# Reading a minibinder interface, change by change

The starting design is a 69-residue minibinder with three helices. It rests against its target, a DUF5116 domain-containing protein from Bacteroidota, through its second helix, the following loop and its third helix.

Target sequence: MKKIFALLMVVSVLASCEEDVSFNTPAFQARKDNFMWRAKDYSAVYSAVDSTLVLTAFAGFEKVTLTAYPVIIAGTGTSAFFQDTVFDLANNDNATATYSFVDNGLTYLYSTAVKNKANGELVLQNGAIQKPGTISGTFRFDAPYIGTHPNAPERINFQQGVFYEIPISFGPTL

Starting design: GEEDYDKEIALRLLRELMRKIREDDDDDDDEESRKKRFRARTAMMIVEELMDAGDPEAALRILKEALAN

The predicted pose of the binder on its target:
């Protein structure tokens, strides 16, 4: 019983420290076509079977998905941390980026997984102060439209992309 | 419906893509085989997204391009 109360007190103190988290609330953002793009919802799913990481981020009707393989991880759940890795998005050998948006009920999809028509980089970065059970890093990419709607913008560009302390879930990515 | 038929064709082509990649992988477990598997898995993810978006024509195009490798 006393250990439960002590645990609750520790949780309460951590909740109070969460007030400083507001300075780090941009957990997934970039400049999309030179405008600030900031996700409101995001997730990271890691499949230990396939050593694959999928990051997903939503800003309203817009979605970015970053897929990388192989991603090396130690531990599980709140003890997991990632090995620093740089992935080339241009060749679709080990990483892919997609972007989609919905307009008037139509979904428009862009992808770096198109032969020699994309550019970009995904960086998984374990800084000196890595929070266990999360992933941080950077990204940038330029990708073509891959759908059939005739009036879609031909390309989109993400620069200065960052994701910070995205919590990891374990499960299937495909 | 016609959408159900298109989805059935897409699923069949997806299985064919996976089989083709597995045949290449049976030769050895080198870097090129791992890259082919990643591209096939990525193509399947993109196809699923296009099907969910109601764009089976784009999905079939992506499948054809992946199988033509």
């Amino acid at each position: 019983m006393k250990k439960i109360f002590a645990l609750l007190m520790v949780v309460s103190v951590l909740a109070s420290c969460e007030e400083d988290v507001s300075f780090n609330t941009p957990a997934f953002q970039a400049r999309k076509d030179n405008f600030m793009w900031r996700a409101k919802d995001y997730s990271a799913v890691y499949s230990a079977v396939d050593s694959t990481l999928v990051l997903t981020a939503f800003a309203g009707f817009e979605k970015v998905t970053l897929t990388a393989y192989p991603v090396i991880i130690a531990g599980t759940g709140t003890s997991a941390f990632f090995q620093d890795t740089v992935f080339d998005l241009a060749n679709n050998d080990n990483a892919t980026a997609t972007y989609s948006f919905v307009d008037n009920g139509l979904t428009y999809l862009y992808s770096t997984a198109v032969k020699n028509k994309a550019n970009g980089e995904l960086v998984l970065q374990n800084g000196a102060i890595q929070k266990p059970g999360t992933i941080s890093g950077t990204f940038r990419f330029d990708a073509p439209y891959i759908g059939t709607h005739p009036n879609a913008p031909e390309r989109i560009n993400f620069q200065q992309g960052v994701f910070y302390e995205i919590p990891i879930s374990f499960g299937p990515t495909l | 419906g016609e959408e159900d038929y298109d989805k059935e064709i897409a699923l069949r082509l997806l299985r064919e893509l996976m089989r083709k990649i597995r045949e290449d992988d049976d030769d050895d477990d080198d870097e090129e085989s791992r890259k082919k598997r990643f591209r096939a898995r990525t193509a399947m993810m993109i196809v699923e997204e296009l099907m969910d978006a109601g764009d089976p024509e784009a999905a079939l195009r992506i499948l054809k391009e992946a199988l033509a490798n």

On helix 2, binder Phe38 nestles among target Thr67, Tyr69 and residues 92 to 96. Binder Lys35 and Arg39 form salt bridges with target Asp93, and binder Glu49 forms one with target Lys63. Further along, binder Asp55, Glu57, Ala58 and Arg61 meet the target loop from Ile146 to Thr148.

Nothing here is measured: the structures are computed, and each outcome comes from comparing modelled interfaces. Every change is made to the binder and judged against the current lead, initially the starting design.

## Trial 1

Q: What happens on changing glutamate 31 to proline and arginine 41 to asparagine?

A: Predicted binding is about the same, so the lead stays. Position 31 has no lasting target contact in either form. Arg41 rests against target Leu174, which the shorter asparagine only grazes, suggesting that this contact contributes little.

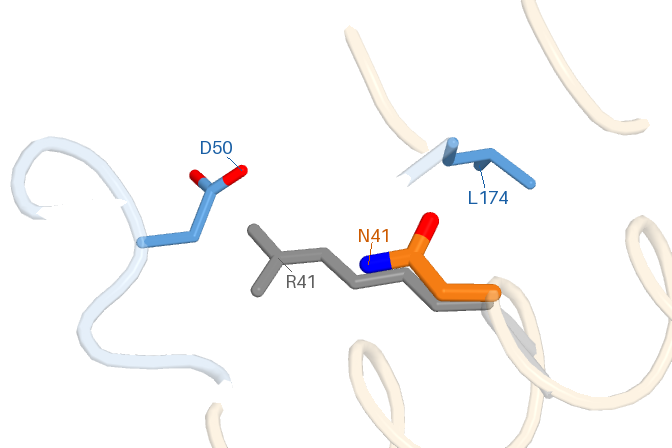
Arginine 41 to asparagine, with the old side chain gray, the new one orange, and target Asp50 and Leu174 blue. The close-ups each come from a single predicted structure, whose polar contacts are dashed; a bond that most other predictions lack is treated as absent in the text.

## Trial 2

Q: How does the design fare with glutamate 49 to proline and glutamate 65 to aspartate?

A: The pair is predicted to weaken binding sharply and is dropped. No reliable bound arrangement emerges. Binder Glu65 has no steady target contact, whereas Glu49 pairs with target Lys63 and lies against target Leu109. Proline removes that charge and tends to disrupt helices, making it the likelier cause.

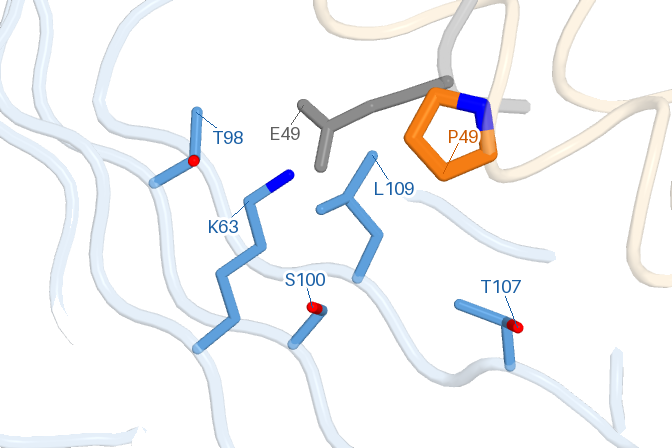
Glutamate 49 to proline, with target Lys63, Ser100 and Leu109.

## Trial 3

Q: What follows from threonine 42 to histidine and asparagine 69 to glutamine?

A: This is expected to be a much weaker binder, and the lead stands. Again the model cannot place it with confidence. Binder Asn69 makes no regular contact, but Thr42 sits against target Thr96, where a histidine ring may be too bulky.

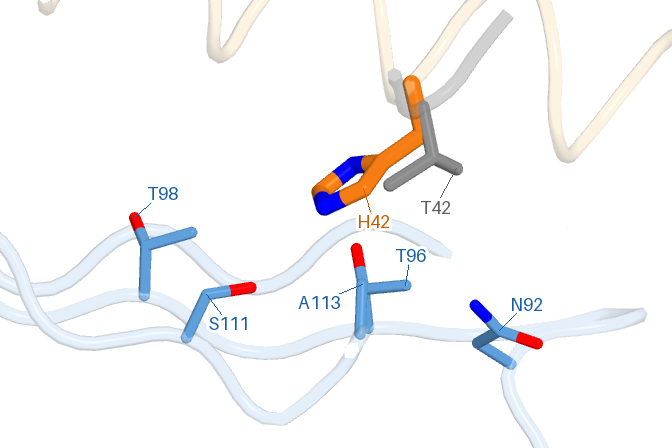
Threonine 42 to histidine, with target Asn92, Thr96 and Thr98.

## Trial 4

Q: What is the effect of arginine 39 to alanine with glutamate 57 to alanine?

A: These changes are predicted to diminish binding, so neither is kept. Position 39 loses its salt bridge to target Asp93 and most of its contact with target Asn92, while position 57 lets go of target Thr148. Binder Phe38 also leaves target Thr96. A new bridge from binder Arg41 to target Asp50 apparently fails to compensate.

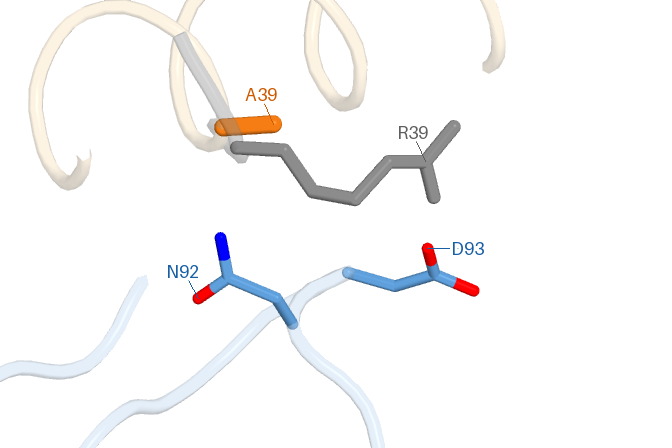
Arginine 39 to alanine, with target Asn92 and Asp93.

## Trial 5

Q: And arginine 34 to lysine with alanine 53 to glycine?

A: Together they are predicted to strengthen binding, and this becomes the current lead. Lys34 settles against target Tyr69, which the arginine only brushed. Ala53 leaned on target Thr107, while Gly53 uses its backbone to hydrogen-bond with that residue's backbone and with target His149. Losing the methyl group plausibly lets the helix end approach more closely, though either change could contribute.

Elsewhere, binder Arg41 pairs with target Asp50 and binder Ile46 reaches target Leu109, while binder Lys35 loses its salt bridge.

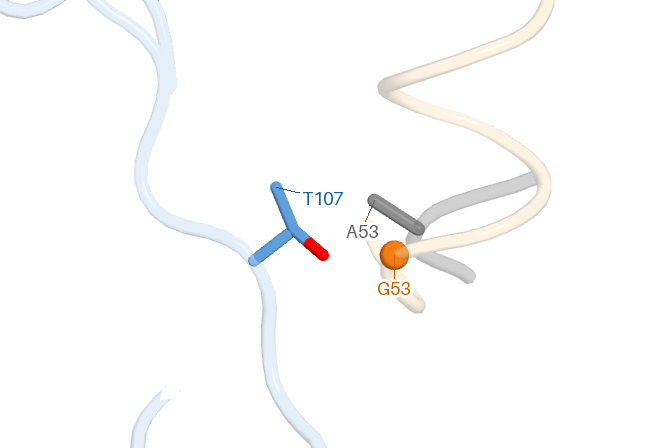
Alanine 53 to glycine, with target Thr107.

## Trial 6

Q: How does arginine 41 to asparagine do alongside glycine 54 to glutamine?

A: Predicted binding hardly moves, and the lead is unchanged. Asn41 keeps contact with target Leu174 but gives up the bridge to target Asp50. Binder Gly54 skims target His149, whereas Gln54 rests on target Leu106. The effects may be small or may cancel.

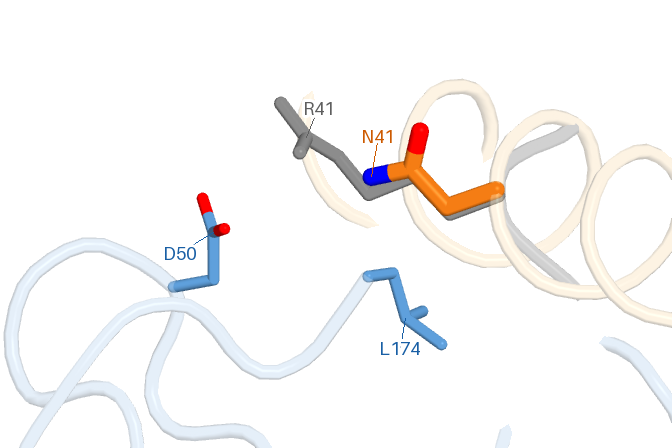
Arginine 41 to asparagine, with target Asp50 and Leu174.

## Trial 7

Q: What about arginine 39 to lysine with arginine 41 to asparagine?

A: This is expected to bind about as well as the lead, which stays. Lysine preserves the positive charge and the salt bridge to target Asp93. Asn41 cannot form a salt bridge with target Asp50, but binder Arg37 takes over that pairing, perhaps cushioning the loss.

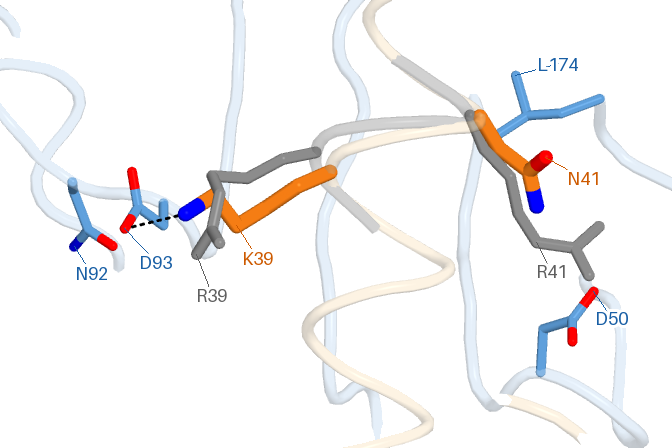
Arginine 39 to lysine and arginine 41 to asparagine, with target Asp50, Asn92, Asp93 and Leu174.

## Trial 8

Q: What comes of lysine 35 to arginine and alanine 58 to glutamine?

A: The combination is predicted to diminish binding greatly and is set aside. Position 35 touches target Asp93 either way. Ala58 fits against target Gly147, while Gln58 instead touches target Thr148 and hydrogen-bonds to the backbone of target Ile146. Binder Arg61 loses its own bond to that backbone, and binder Glu57 leaves target Thr148. The longer side chain seems to displace its neighbours.

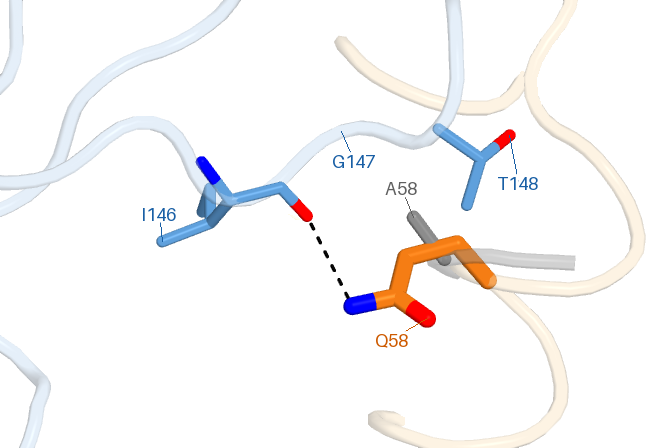
Alanine 58 to glutamine, with target Ile146, Gly147 and Thr148.

## Trial 9

Q: Where do lysine 34 to serine and alanine 58 to methionine take the design?

A: It is expected to be a weaker binder, so the lead holds. Ser34 still touches target Tyr69, and Met58 spreads over target Ile146, Gly147 and Thr148. Yet on helix 2, binder Met45, Ile46 and Leu50 lose contacts with target Val54, Thr98 and Leu109, respectively. As with glutamine, bulk at 58 may shift the binder's seating.

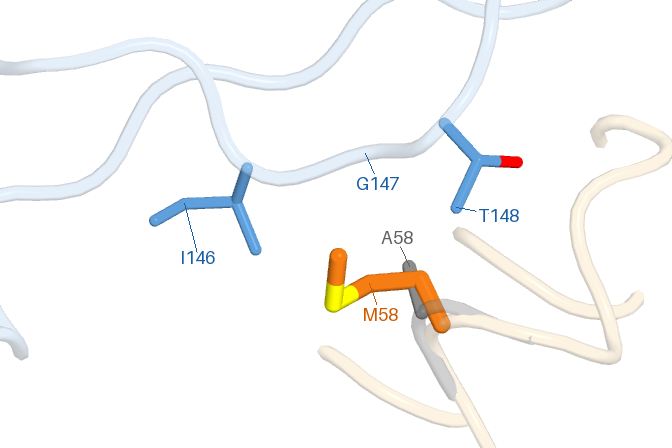
Alanine 58 to methionine, with target Ile146, Gly147 and Thr148.

## Trial 10

Q: What happens with phenylalanine 38 to histidine and glutamate 49 to alanine?

A: They are predicted to weaken binding severely and are discarded. The smaller, more polar His38 gains a hydrogen bond to the backbone of target Asn94 but loses target Thr67, Asn92, Asp93 and Ala95. Ala49 still touches target Leu109 but lacks glutamate's salt bridge to target Lys63 and hydrogen bond to target Ser100. Either loss could explain the drop.

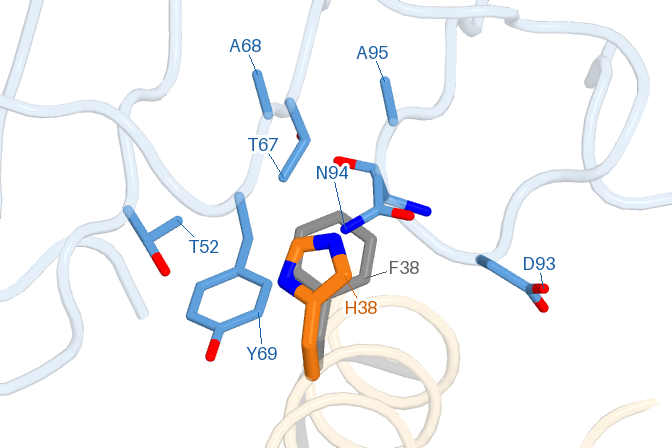
Phenylalanine 38 to histidine, with target Thr67, Ala68, Tyr69, Asp93, Asn94 and Ala95.

## Trial 11

Q: What is the result of glutamate 16 to arginine with arginine 39 to lysine?

A: No real difference in binding is predicted, and the lead remains. Position 16, on helix 1, engages the target with neither charge. Lys39 again keeps the bridge to target Asp93, so the two basic residues look interchangeable here.

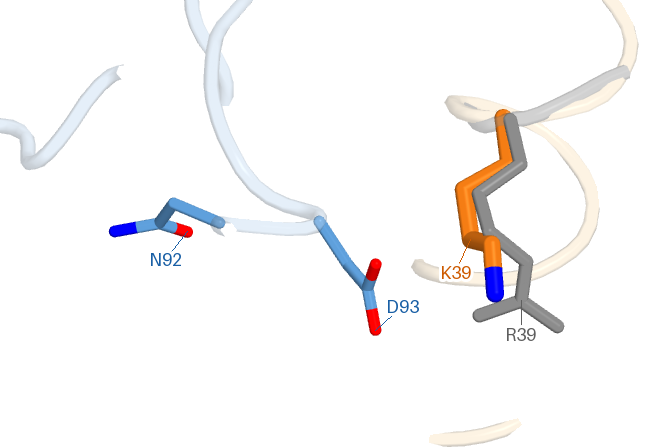
Arginine 39 to lysine, with target Asn92 and Asp93.

## Trial 12

Q: How do isoleucine 46 to valine and glycine 53 to serine play out?

A: A far weaker binder is expected, and both changes are dropped. The shorter Val46 only skims target Thr98 and Leu109, where isoleucine sits snugly. Ser53 touches target Thr107 but loses glycine's hydrogen bonds to it and to target His149. This fits the idea that a side chain at 53 blocks close approach, although valine may share the blame.

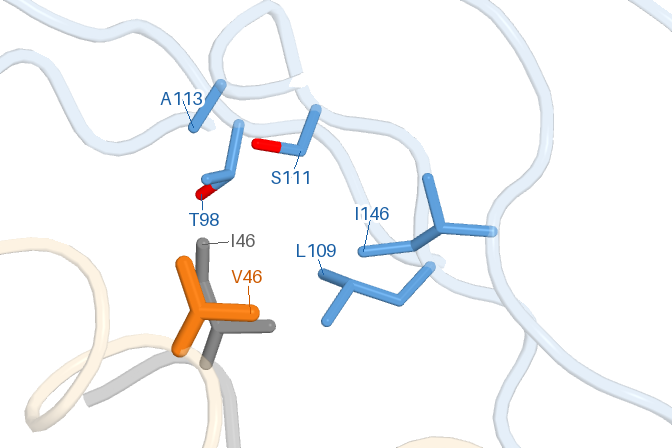
Isoleucine 46 to valine, with target Thr98, Leu109, Ser111 and Ile146.

## Trial 13

Q: What about arginine 41 to asparagine with isoleucine 46 to glutamate?

A: Predicted binding stays level, so the lead is retained. Asn41 again keeps target Leu174 and releases target Asp50. Glu46 leaves target Thr98, but still reaches target Leu109 and adds a hydrogen bond to target Ser111. Reach may matter more than hydrophobicity at this partly polar patch.

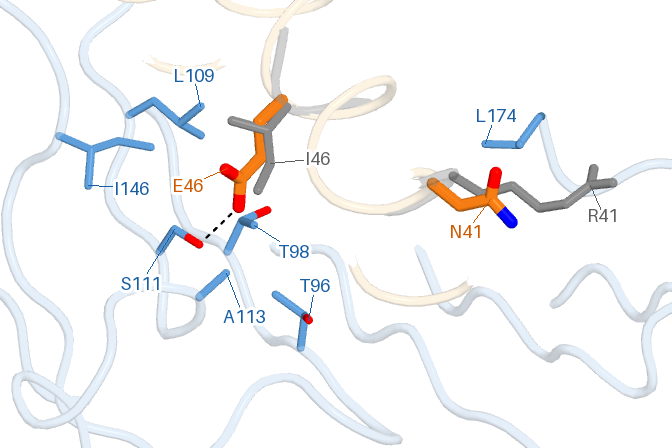
Isoleucine 46 to glutamate and arginine 41 to asparagine, with target Thr98, Leu109, Ser111 and Leu174.

## Trial 14

Q: What follows from phenylalanine 38 to asparagine and glycine 53 to threonine?

A: This pair is predicted to diminish binding drastically and is not kept. The model finds no dependable placement, so the new contacts are unknown. Asparagine presumably cannot replace the ring's broad packing around target Tyr69, and branched threonine may obstruct the backbone bond to target Thr107.

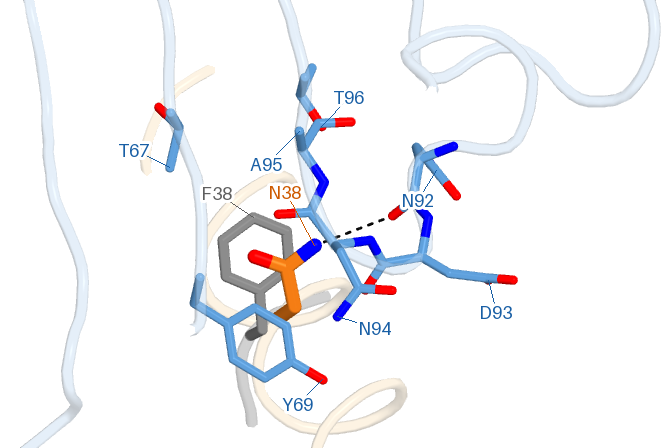
Phenylalanine 38 to asparagine, with target Thr67, Tyr69 and Asn92 through Thr96.

## Trial 15

Q: How does the design respond to lysine 34 to glutamate and aspartate 55 to alanine?

A: The changes are predicted to weaken binding heavily, leaving the lead in place. Glu34 keeps target Tyr69 and adds a hydrogen bond to it. Asp55 lies along target Gly147 to His149 and hydrogen-bonds to both the backbone and side chain of target Thr148, whereas Ala55 merely brushes target Thr107. Binder Gly53, Ala58 and Arg61 also lose their hold on that loop, suggesting that the aspartate anchors the region.

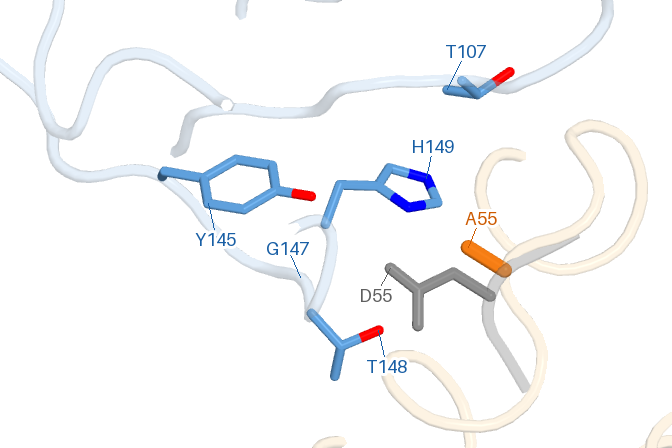
Aspartate 55 to alanine, with target Thr107, Gly147, Thr148 and His149.

## Trial 16

Q: What is the effect of aspartate 24 to leucine with threonine 42 to valine?

A: They are predicted to boost binding, and both enter the new lead. Position 24, on helix 1, has no steady target contact before or after. Val42 rests on target Thr96, as threonine did. Swapping a hydroxyl for a methyl keeps the size and may make burial easier, but the contacts do not explain the gain or show which change supplies it.

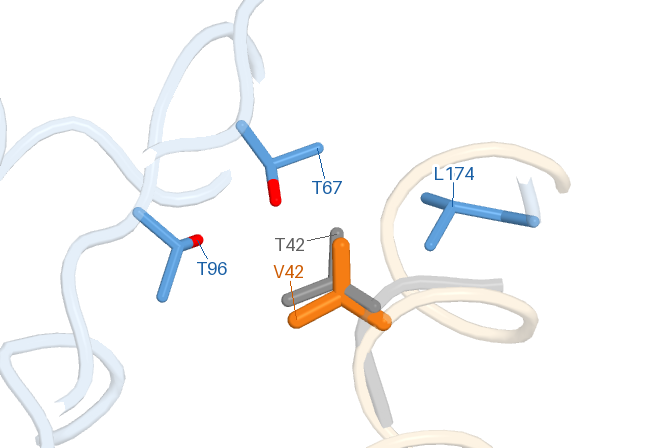
Threonine 42 to valine, with target Thr67, Thr96 and Leu174.

## Trial 17

Q: What comes of arginine 39 to alanine with arginine 41 to lysine?

A: Binding is predicted to be essentially unchanged, and the lead stays. Lys41 preserves arginine's contacts with target Asp50 and Leu174, while Ala39 gives up target Asn92 and Asp93. That bridge looks dispensable here, hinting that losing binder Glu57 mattered in trial 4, though the surrounding sequence differs.

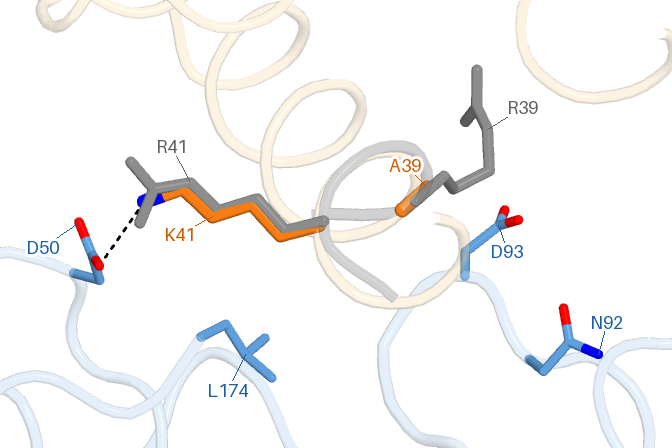
Arginine 39 to alanine and arginine 41 to lysine, with target Asp50, Asn92, Asp93 and Leu174.

## The final design

The best design is the lead from trial 16, expected to be a much stronger binder than the start, with a confidently modelled interface. It carries aspartate 24 to leucine, arginine 34 to lysine, threonine 42 to valine and alanine 53 to glycine.

Final sequence: GEEDYDKEIALRLLRELMRKIRELDDDDDDEESKKKRFRARVAMMIVEELMDGGDPEAALRILKEALAN

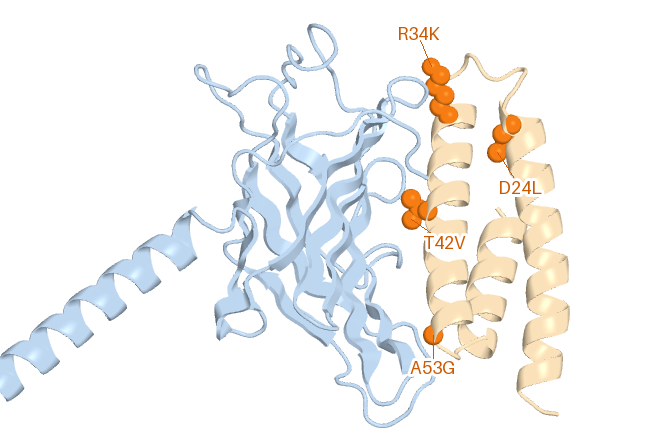
The whole final complex, with the target pale blue, the binder pale orange and side chains that differ from the start as orange spheres.

## What this target wants

Because the changes come in pairs, preferences at single positions are inferences. Along binder helix 2, the predictions favor phenylalanine at 38 against the target surface around Tyr69 and residues 92 to 95, compact valine at 42 on target Thr96, and glutamate at 49 for target Lys63 and Ser100. Near target Ile146 to His149, they favor glycine at 53 for backbone hydrogen bonds, aspartate at 55 to grip target Thr148, and small alanine at 58, with binder Glu57 and Arg61 in support.

Binder positions 39 and 41 are more forgiving despite their salt bridges, and 46 accepts isoleucine or glutamate. The predictions argue against smaller polar residues at 38, bulk at 42 or 58, proline or alanine at 49, serine or threonine at 53, and alanine at 55. They also discourage buying a new local contact at the cost of those its neighbours already make.